User: The target is peptide methionine sulfoxide reductase from Actinomycetes: MAEPLLDLLARVPTGWSAVRFAGARWGLRRTEAAGGRSVAVYAEELGGSGVVSANVYLTDAGAVLRPCEMPAERVLSFLRGWVPLEGPESRIG

The starting nanobody, numbered sequentially along its chain, is: QLQLVESGGGLVQAGGSMRLSCAASRNPGGGRMGWHRQAPGKQRELVAKIFFGYIYDADSVKGRFTISRDNTKNTVYLQMNSLKVEDTAVYYCAALDSRDFRIYWGQGTQVTVSS

All structures and binding outcomes here are predicted rather than measured.

The first mutant is R32H/Y56L/L96W. Binder R32 forms a salt bridge with target E44, Y56 lies against target G47, G48 and S49, and L96 meets target W16 and Y42. Is it predicted to enhance affinity, reduce it or leave it alone?

Reply: To reduce it greatly. No reliable binding pose emerges, and the loss cannot be assigned to any one substitution.

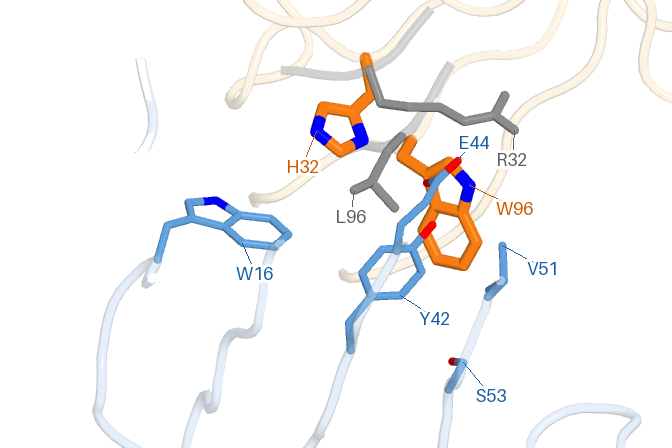
L96W and R32H overlaid on the earlier pose, with old side chains gray, new ones orange, and target residues including W16, Y42 and E44 blue. Each close-up shows one of several predicted models, with close polar atoms joined by dashes; the discussion ignores those that don't recur across predictions.

User: Would F51S/Y54V/Y56R/L96I be a stronger or weaker candidate? Binder F51 touches target W16, G27, E44 and L46, while Y54 touches target L46 and hydrogen-bonds to R25.

Reply: Much weaker, by prediction, with no convincing complex. Shrinking two aromatic residues may remove too much nonpolar contact around target L46, though the other substitutions could contribute.

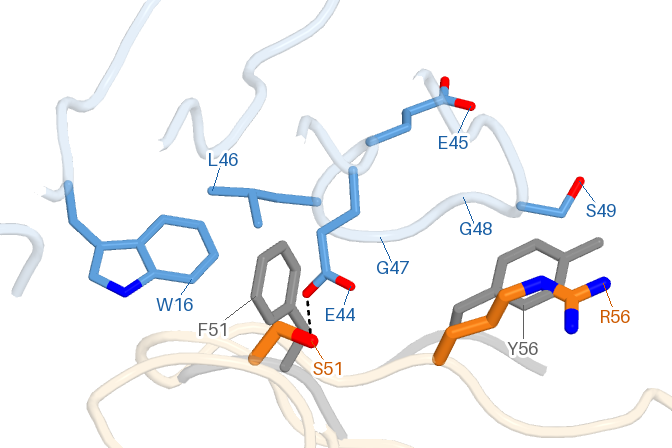
F51S and Y56R beside target W16 and E44 through S49.

User: Could G30S/Y54S/Y56A/L96D boost binding? Besides those tyrosines and L96, it changes binder G30, which grazes target W16.

Reply: No, predicted binding falls sharply, and the nanobody finds no settled position. Losing both rings and putting a carboxylate near target E44 are plausible causes.

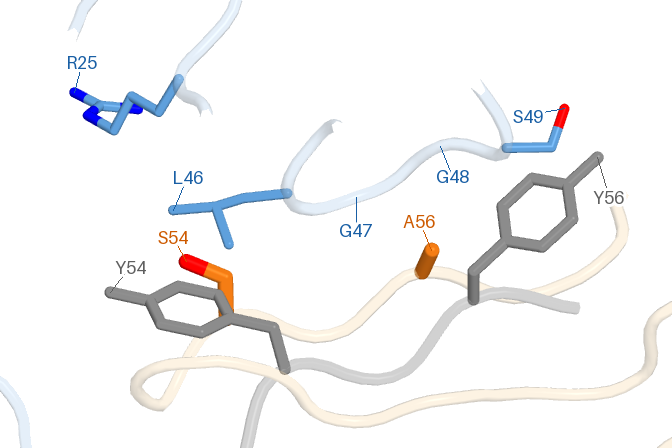
Y56A and Y54S near target R25 and L46 through S49.

User: What is the net effect of F51V/D57Y/L96R? Binder F51 and L96 both contact target W16, while D57 has no lasting contact.

Reply: A large net loss in predicted binding. Changing two neighbours of target W16 together may be costly, but there is no dependable structure to explain it.

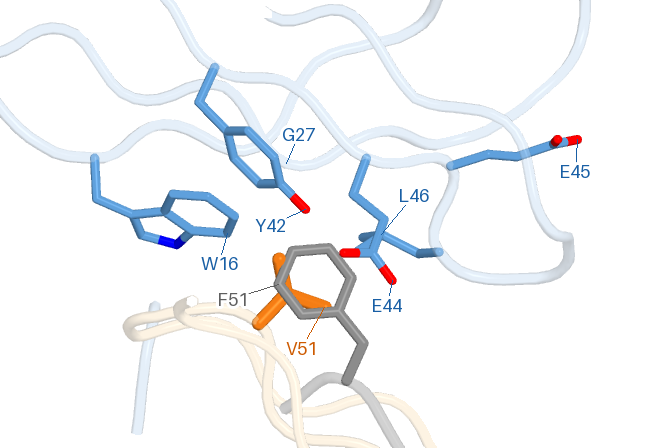
F51V among target W16, G27, E44 and L46.

User: Suppose F52V/I55L/L96I/F101S is introduced. Binder F52 rests on target W16 and I92, I55 brushes target G47, and F101 meets target R29 and T31. What happens?

Reply: Binding is expected to weaken greatly. The pose becomes uncertain, perhaps because two phenylalanines give way to much smaller residues.

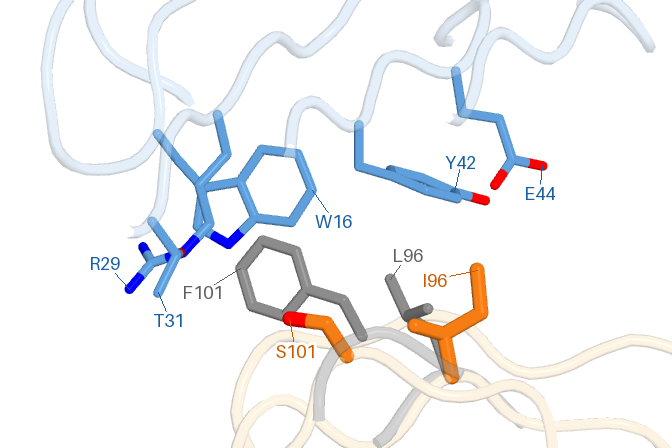
F101S and L96I overlaid on the earlier pose, near target W16, R29, T31 and Y42.

User: Tell me whether R32H/F51V/F52Q/I103L affects binding. It replaces the binder's arginine at target E44, both phenylalanines at target W16, and I103, which skims target Y42.

Reply: It seems to: modelled binding weakens severely, leaving no trustworthy pose or identifiable cause. The starting design remains the current lead.

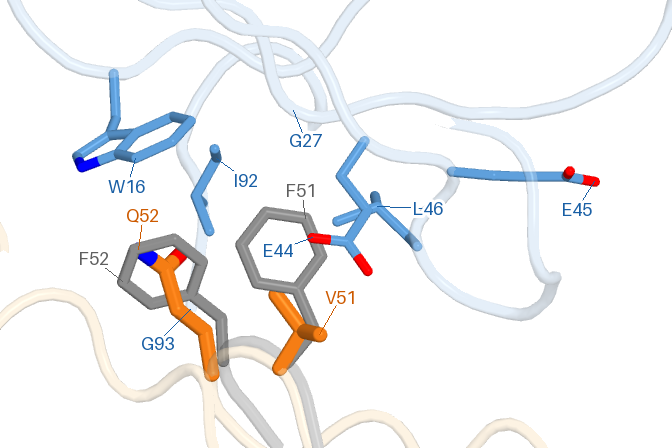
F51V and F52Q overlaid on the earlier pose, near target W16, E44, L46 and I92.

User: How would you categorise R32G/F51I/F52H? It also replaces the arginine paired with target E44 and the two rings against target W16.

Reply: Strongly affinity-enhancing in the predictions, so it becomes the current lead. Binder G32 hydrogen-bonds through its backbone to target E44, I51 fits against target W16, E44 and L46, and H52 keeps its predecessor's contacts while adding a hydrogen bond to W16.

The pose shifts too: binder Y54 gains a hydrogen bond to the target's W16 backbone, while Y56 leaves target G48 and S49. Smaller side chains may let the nanobody settle more favourably, but no single substitution can take the credit.

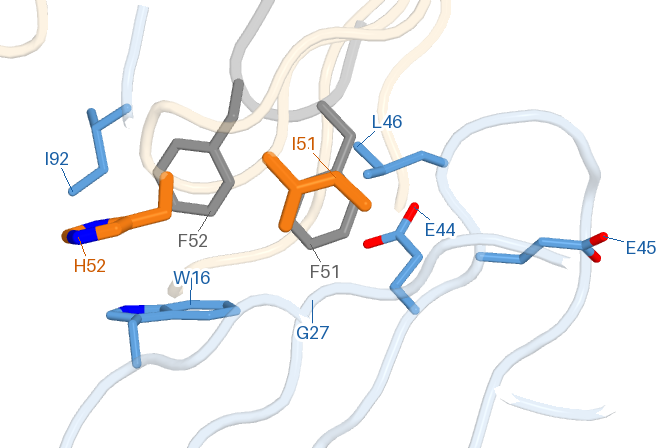
F51I and F52H beside target W16, E44, L46 and I92.

User: Would Y54V make this lead stronger or weaker? Binder Y54 now hydrogen-bonds to the backbone of target W16, S17 and A18, and lies against those residues plus G27, L46 and I92.

Reply: Far weaker, the predictions suggest, with no credible pose. This substitution stands alone, so position 54 matters. Valine is probably too short to cover the surface that the ring spans.

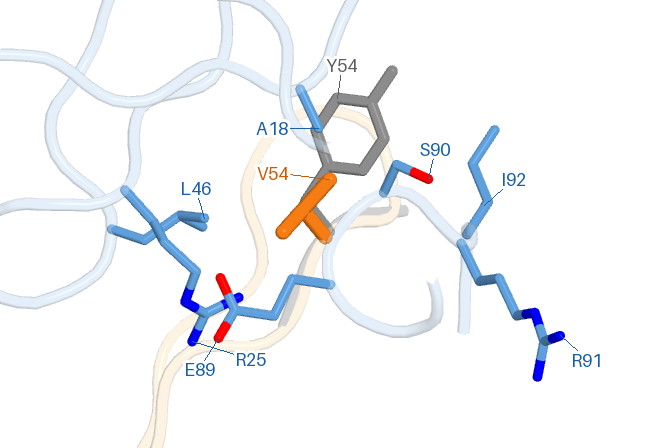
Y54V overlaid on the earlier pose, near target A18, R25, L46 and I92.

User: Could G30E/G53S/Y54G/S98W strengthen binding? Binder G30 grazes target W16, R29 and Y42, and S98 grazes Y42. G53, next to the tyrosine, shares a backbone hydrogen bond with target G93.

Reply: No, computed binding drops steeply. Binder E30 gains contact with target W16 and R29, and W98 with R29 and Y42, but S53 and G54 hardly reach the target. The pose shifts, separating binder I51 from target W16. The missing ring probably outweighs the new contacts.

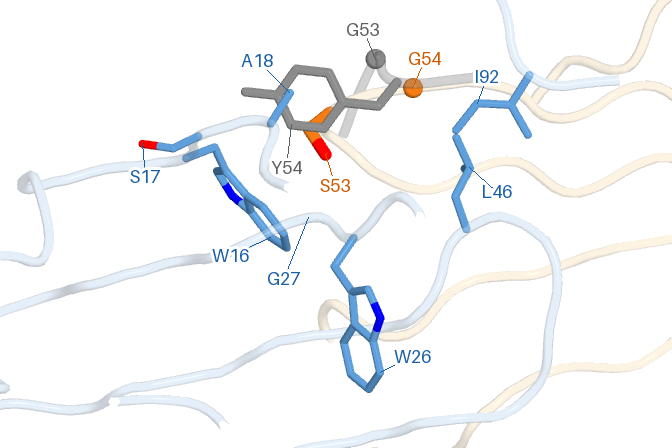
Y54G and G53S near target W16, S17, A18 and L46.

User: What is the net effect of Y54F, at the tyrosine that hydrogen-bonds to the target's W16 to A18 backbone?

Reply: Essentially no net effect is predicted, and the current lead keeps Y54. Binder F54 loses those hydrogen bonds but still covers target W16, S17, A18, G27 and L46. Phenylalanine lacks only the hydroxyl, so the ring appears to do most of the work.

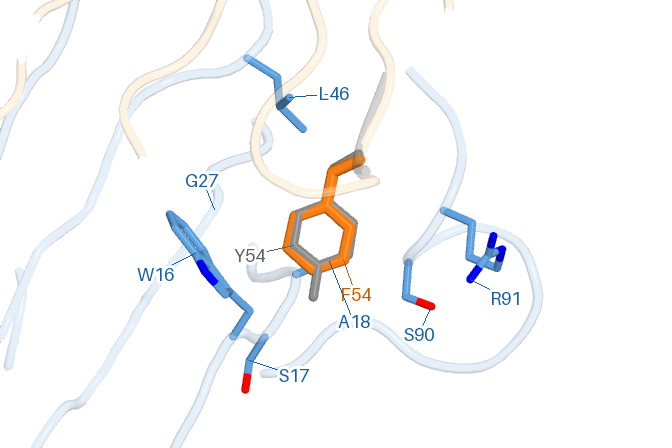
Y54F against target W16, S17, A18, G27 and L46.

User: Suppose the lead takes G30M/H52R/Y54L/S98L. This alters the binder's lightly engaged G30 and S98, the Y54 ring, and H52, which hydrogen-bonds to target W16. What follows?

Reply: Binding is expected to weaken considerably. Binder R52 touches target W16 without that bond, and L54 reaches only target A18, L46 and I92. L98 meets target Y42, while M30 has no steady partner. Leucine may be a poor replacement for a flat ring, although its effect is not isolated.

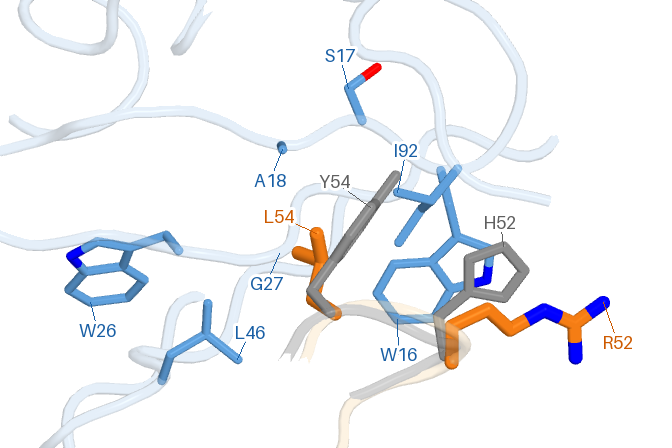
Y54L and H52R near target W16, A18, L46 and I92.

User: Does G30N affect binding? The binder's glycine only brushes target W16, R29 and Y42.

Reply: It seems to: predicted binding improves, making this the current lead. N30 nestles against target W16 and Y42 and hydrogen-bonds to R29. A short polar side chain apparently fills unused space while offering the arginine an acceptor.

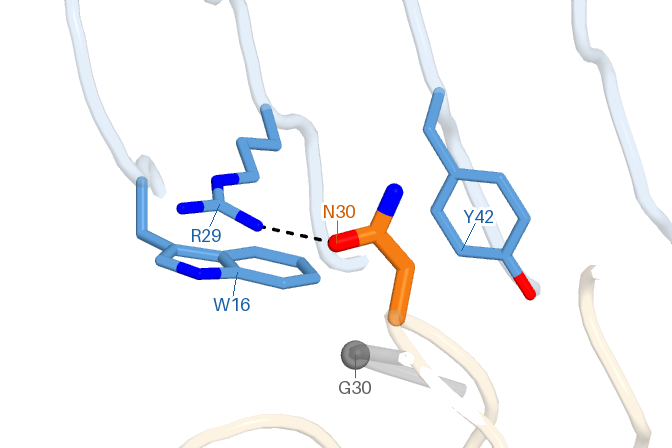
G30N among target W16, R29 and Y42.

User: Categorise N30D/D57Y/L96R/F101I. Binder N30 bonds to target R29, and D57 has no regular partner. L96 now touches target E44 and V51, and F101 target Y42, S53 and C68.

Reply: Affinity-enhancing, as modelled, and all four substitutions enter the current lead. Binder D30 forms a salt bridge with target R29. R96 forms another with target E44 and hydrogen-bonds to the S49 backbone. I101 meets target V51 and E69, while Y57 just reaches target G93, which loses its bond to binder G53. The two complementary charge pairs plausibly drive the gain, though neither is tested alone.

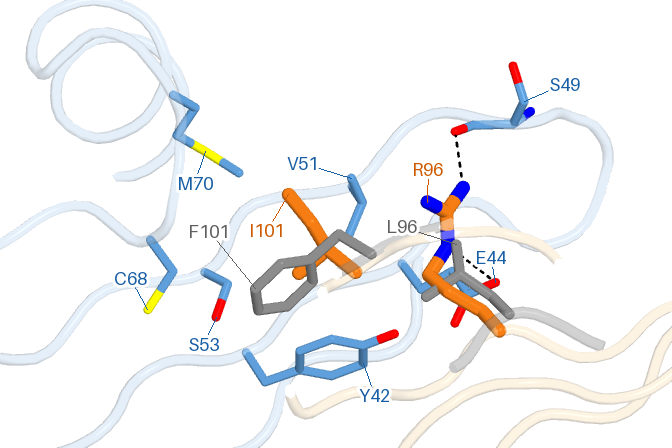
F101I and L96R near target Y42, E44, S49 and V51.

User: Is H52A/S98G/I101F/R102K a stronger or weaker candidate? Binder H52 bonds to target W16, S98 now rests on target Y42, I101 touches target V51 and E69, and R102 skims E69.

Reply: Weaker, by prediction. Binder A52 touches target W16 without a hydrogen bond, G98 and K102 make no lasting contact, and F101 returns to target Y42, S53 and C68. The interactions lost at 52 and 98 may account for the decline.

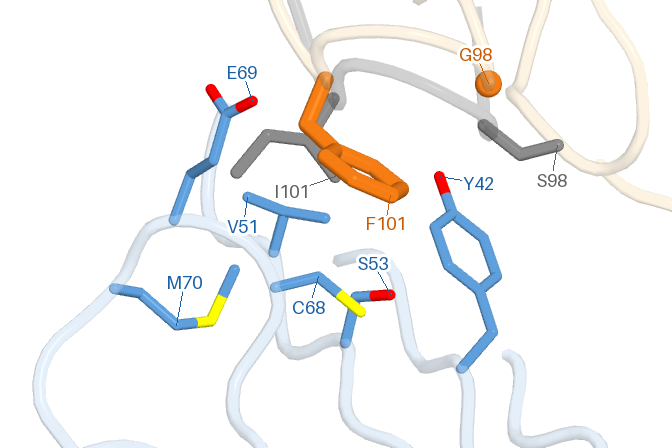
I101F and S98G near target Y42, V51, S53, C68 and E69.

User: Could I101L boost binding, where the isoleucine meets target V51 and E69?

Reply: No, predicted binding stays level, so I101 is retained. L101 contacts target S53 and C68 instead, and binder K62 gains a hydrogen bond to the target's G93 backbone. This patch seems to accept either aliphatic shape.

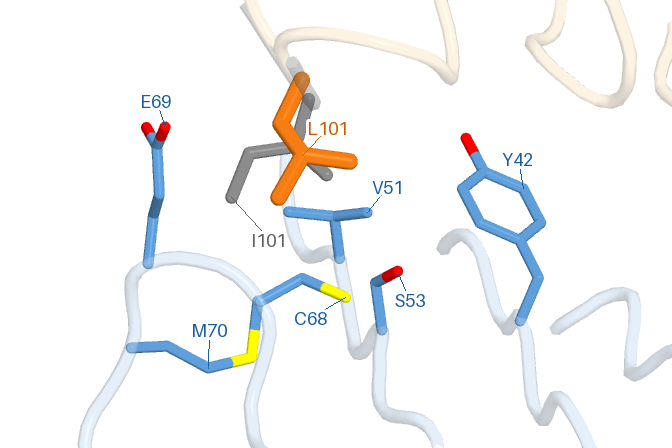
I101L near target V51, S53, C68 and E69.

User: What is the net effect of D30S/K49V/I55P/Y57F? Binder D30 pairs with target R29. K49 forms a salt bridge with target E44 and bonds to the E45 and G48 backbone. I55 bonds through its own backbone to target R25, and Y57 grazes target G93.

Reply: A large net loss is predicted, with no well-defined complex. Serine and valine cannot keep the salt bridges, and proline restricts the backbone and removes its hydrogen-bond donor. Any of these could contribute.

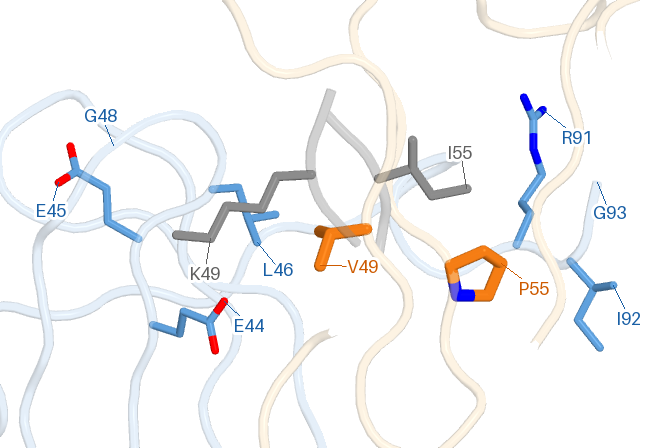
K49V and I55P near target E44, E45, G48 and G93.

User: Suppose I51V is introduced, where the isoleucine sits against target W16, E44 and L46. What happens?

Reply: Little change is expected, and the lead keeps I51. Valine reaches the same residues, so the extra carbon seems dispensable. This mutant carries binder V51, Y57 and R96, the trio that fares so poorly in the starting design, suggesting that their effect depends on the surrounding residues and pose.

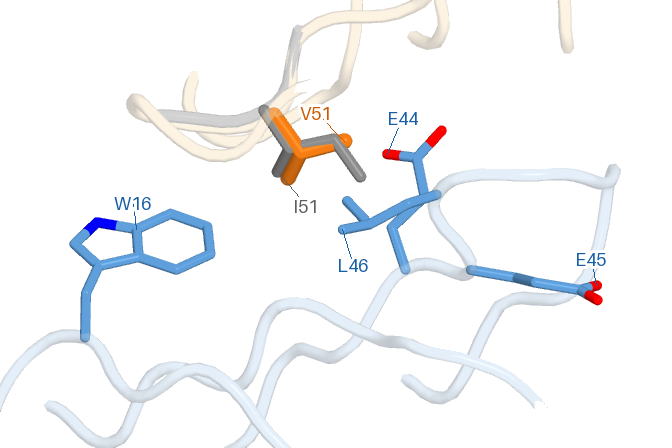
I51V beside target W16, E44 and L46.

User: Tell me whether Y56W affects binding. Binder Y56 lies against target L46 and G47.

Reply: It doesn't appear to in the predictions, so Y56 stays. Tryptophan touches the same loop residues, and its larger ring presumably finds little more to cover.

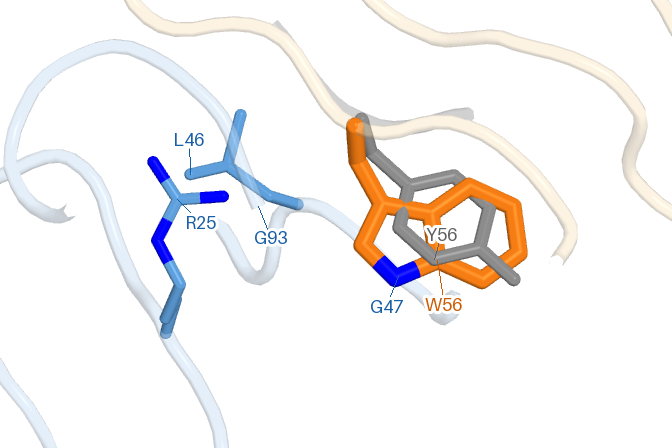
Y56W near target R25, L46, G47 and G93.

User: Which design is best overall, and what does this target want from a binder?

Reply: The best carries G30D/R32G/F51I/F52H/D57Y/L96R/F101I. It has a confidently modelled interface and is predicted to bind far better than the start: QLQLVESGGGLVQAGGSMRLSCAASRNPGDGGMGWHRQAPGKQRELVAKIIHGYIYYADSVKGRFTISRDNTKNTVYLQMNSLKVEDTAVYYCAARDSRDIRIYWGQGTQVTVSS

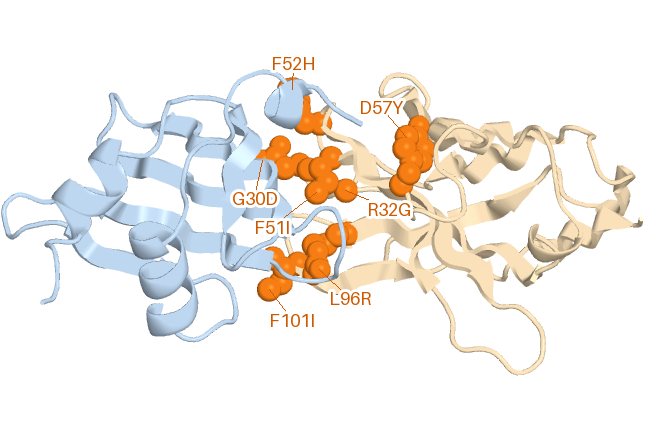
The whole final complex, with the target pale blue, the binder pale orange and side chains that differ from the start as orange spheres.

The predictions favor a CDR2 fitted closely around target W16 and L46. The clearest requirement is an aromatic ring at binder position 54, either tyrosine or phenylalanine. Isoleucine or valine suits 51, alongside histidine at 52 and glycine at 32 in CDR1, although the benefit of those two is seen only in combination.

They also favor matching the target's charges, with aspartate or asparagine at binder 30 facing target R29, and binder K49 and R96 facing target E44. There is more freedom at binder 56, which accepts tyrosine or tryptophan, and at 101, which accepts isoleucine or leucine.

Above all, the predictions argue against a small or aliphatic residue at 54. On the less certain evidence of combined substitutions, they also discourage removing the salt bridges, placing proline at 55, or giving up the contacts of binder H52 and S98.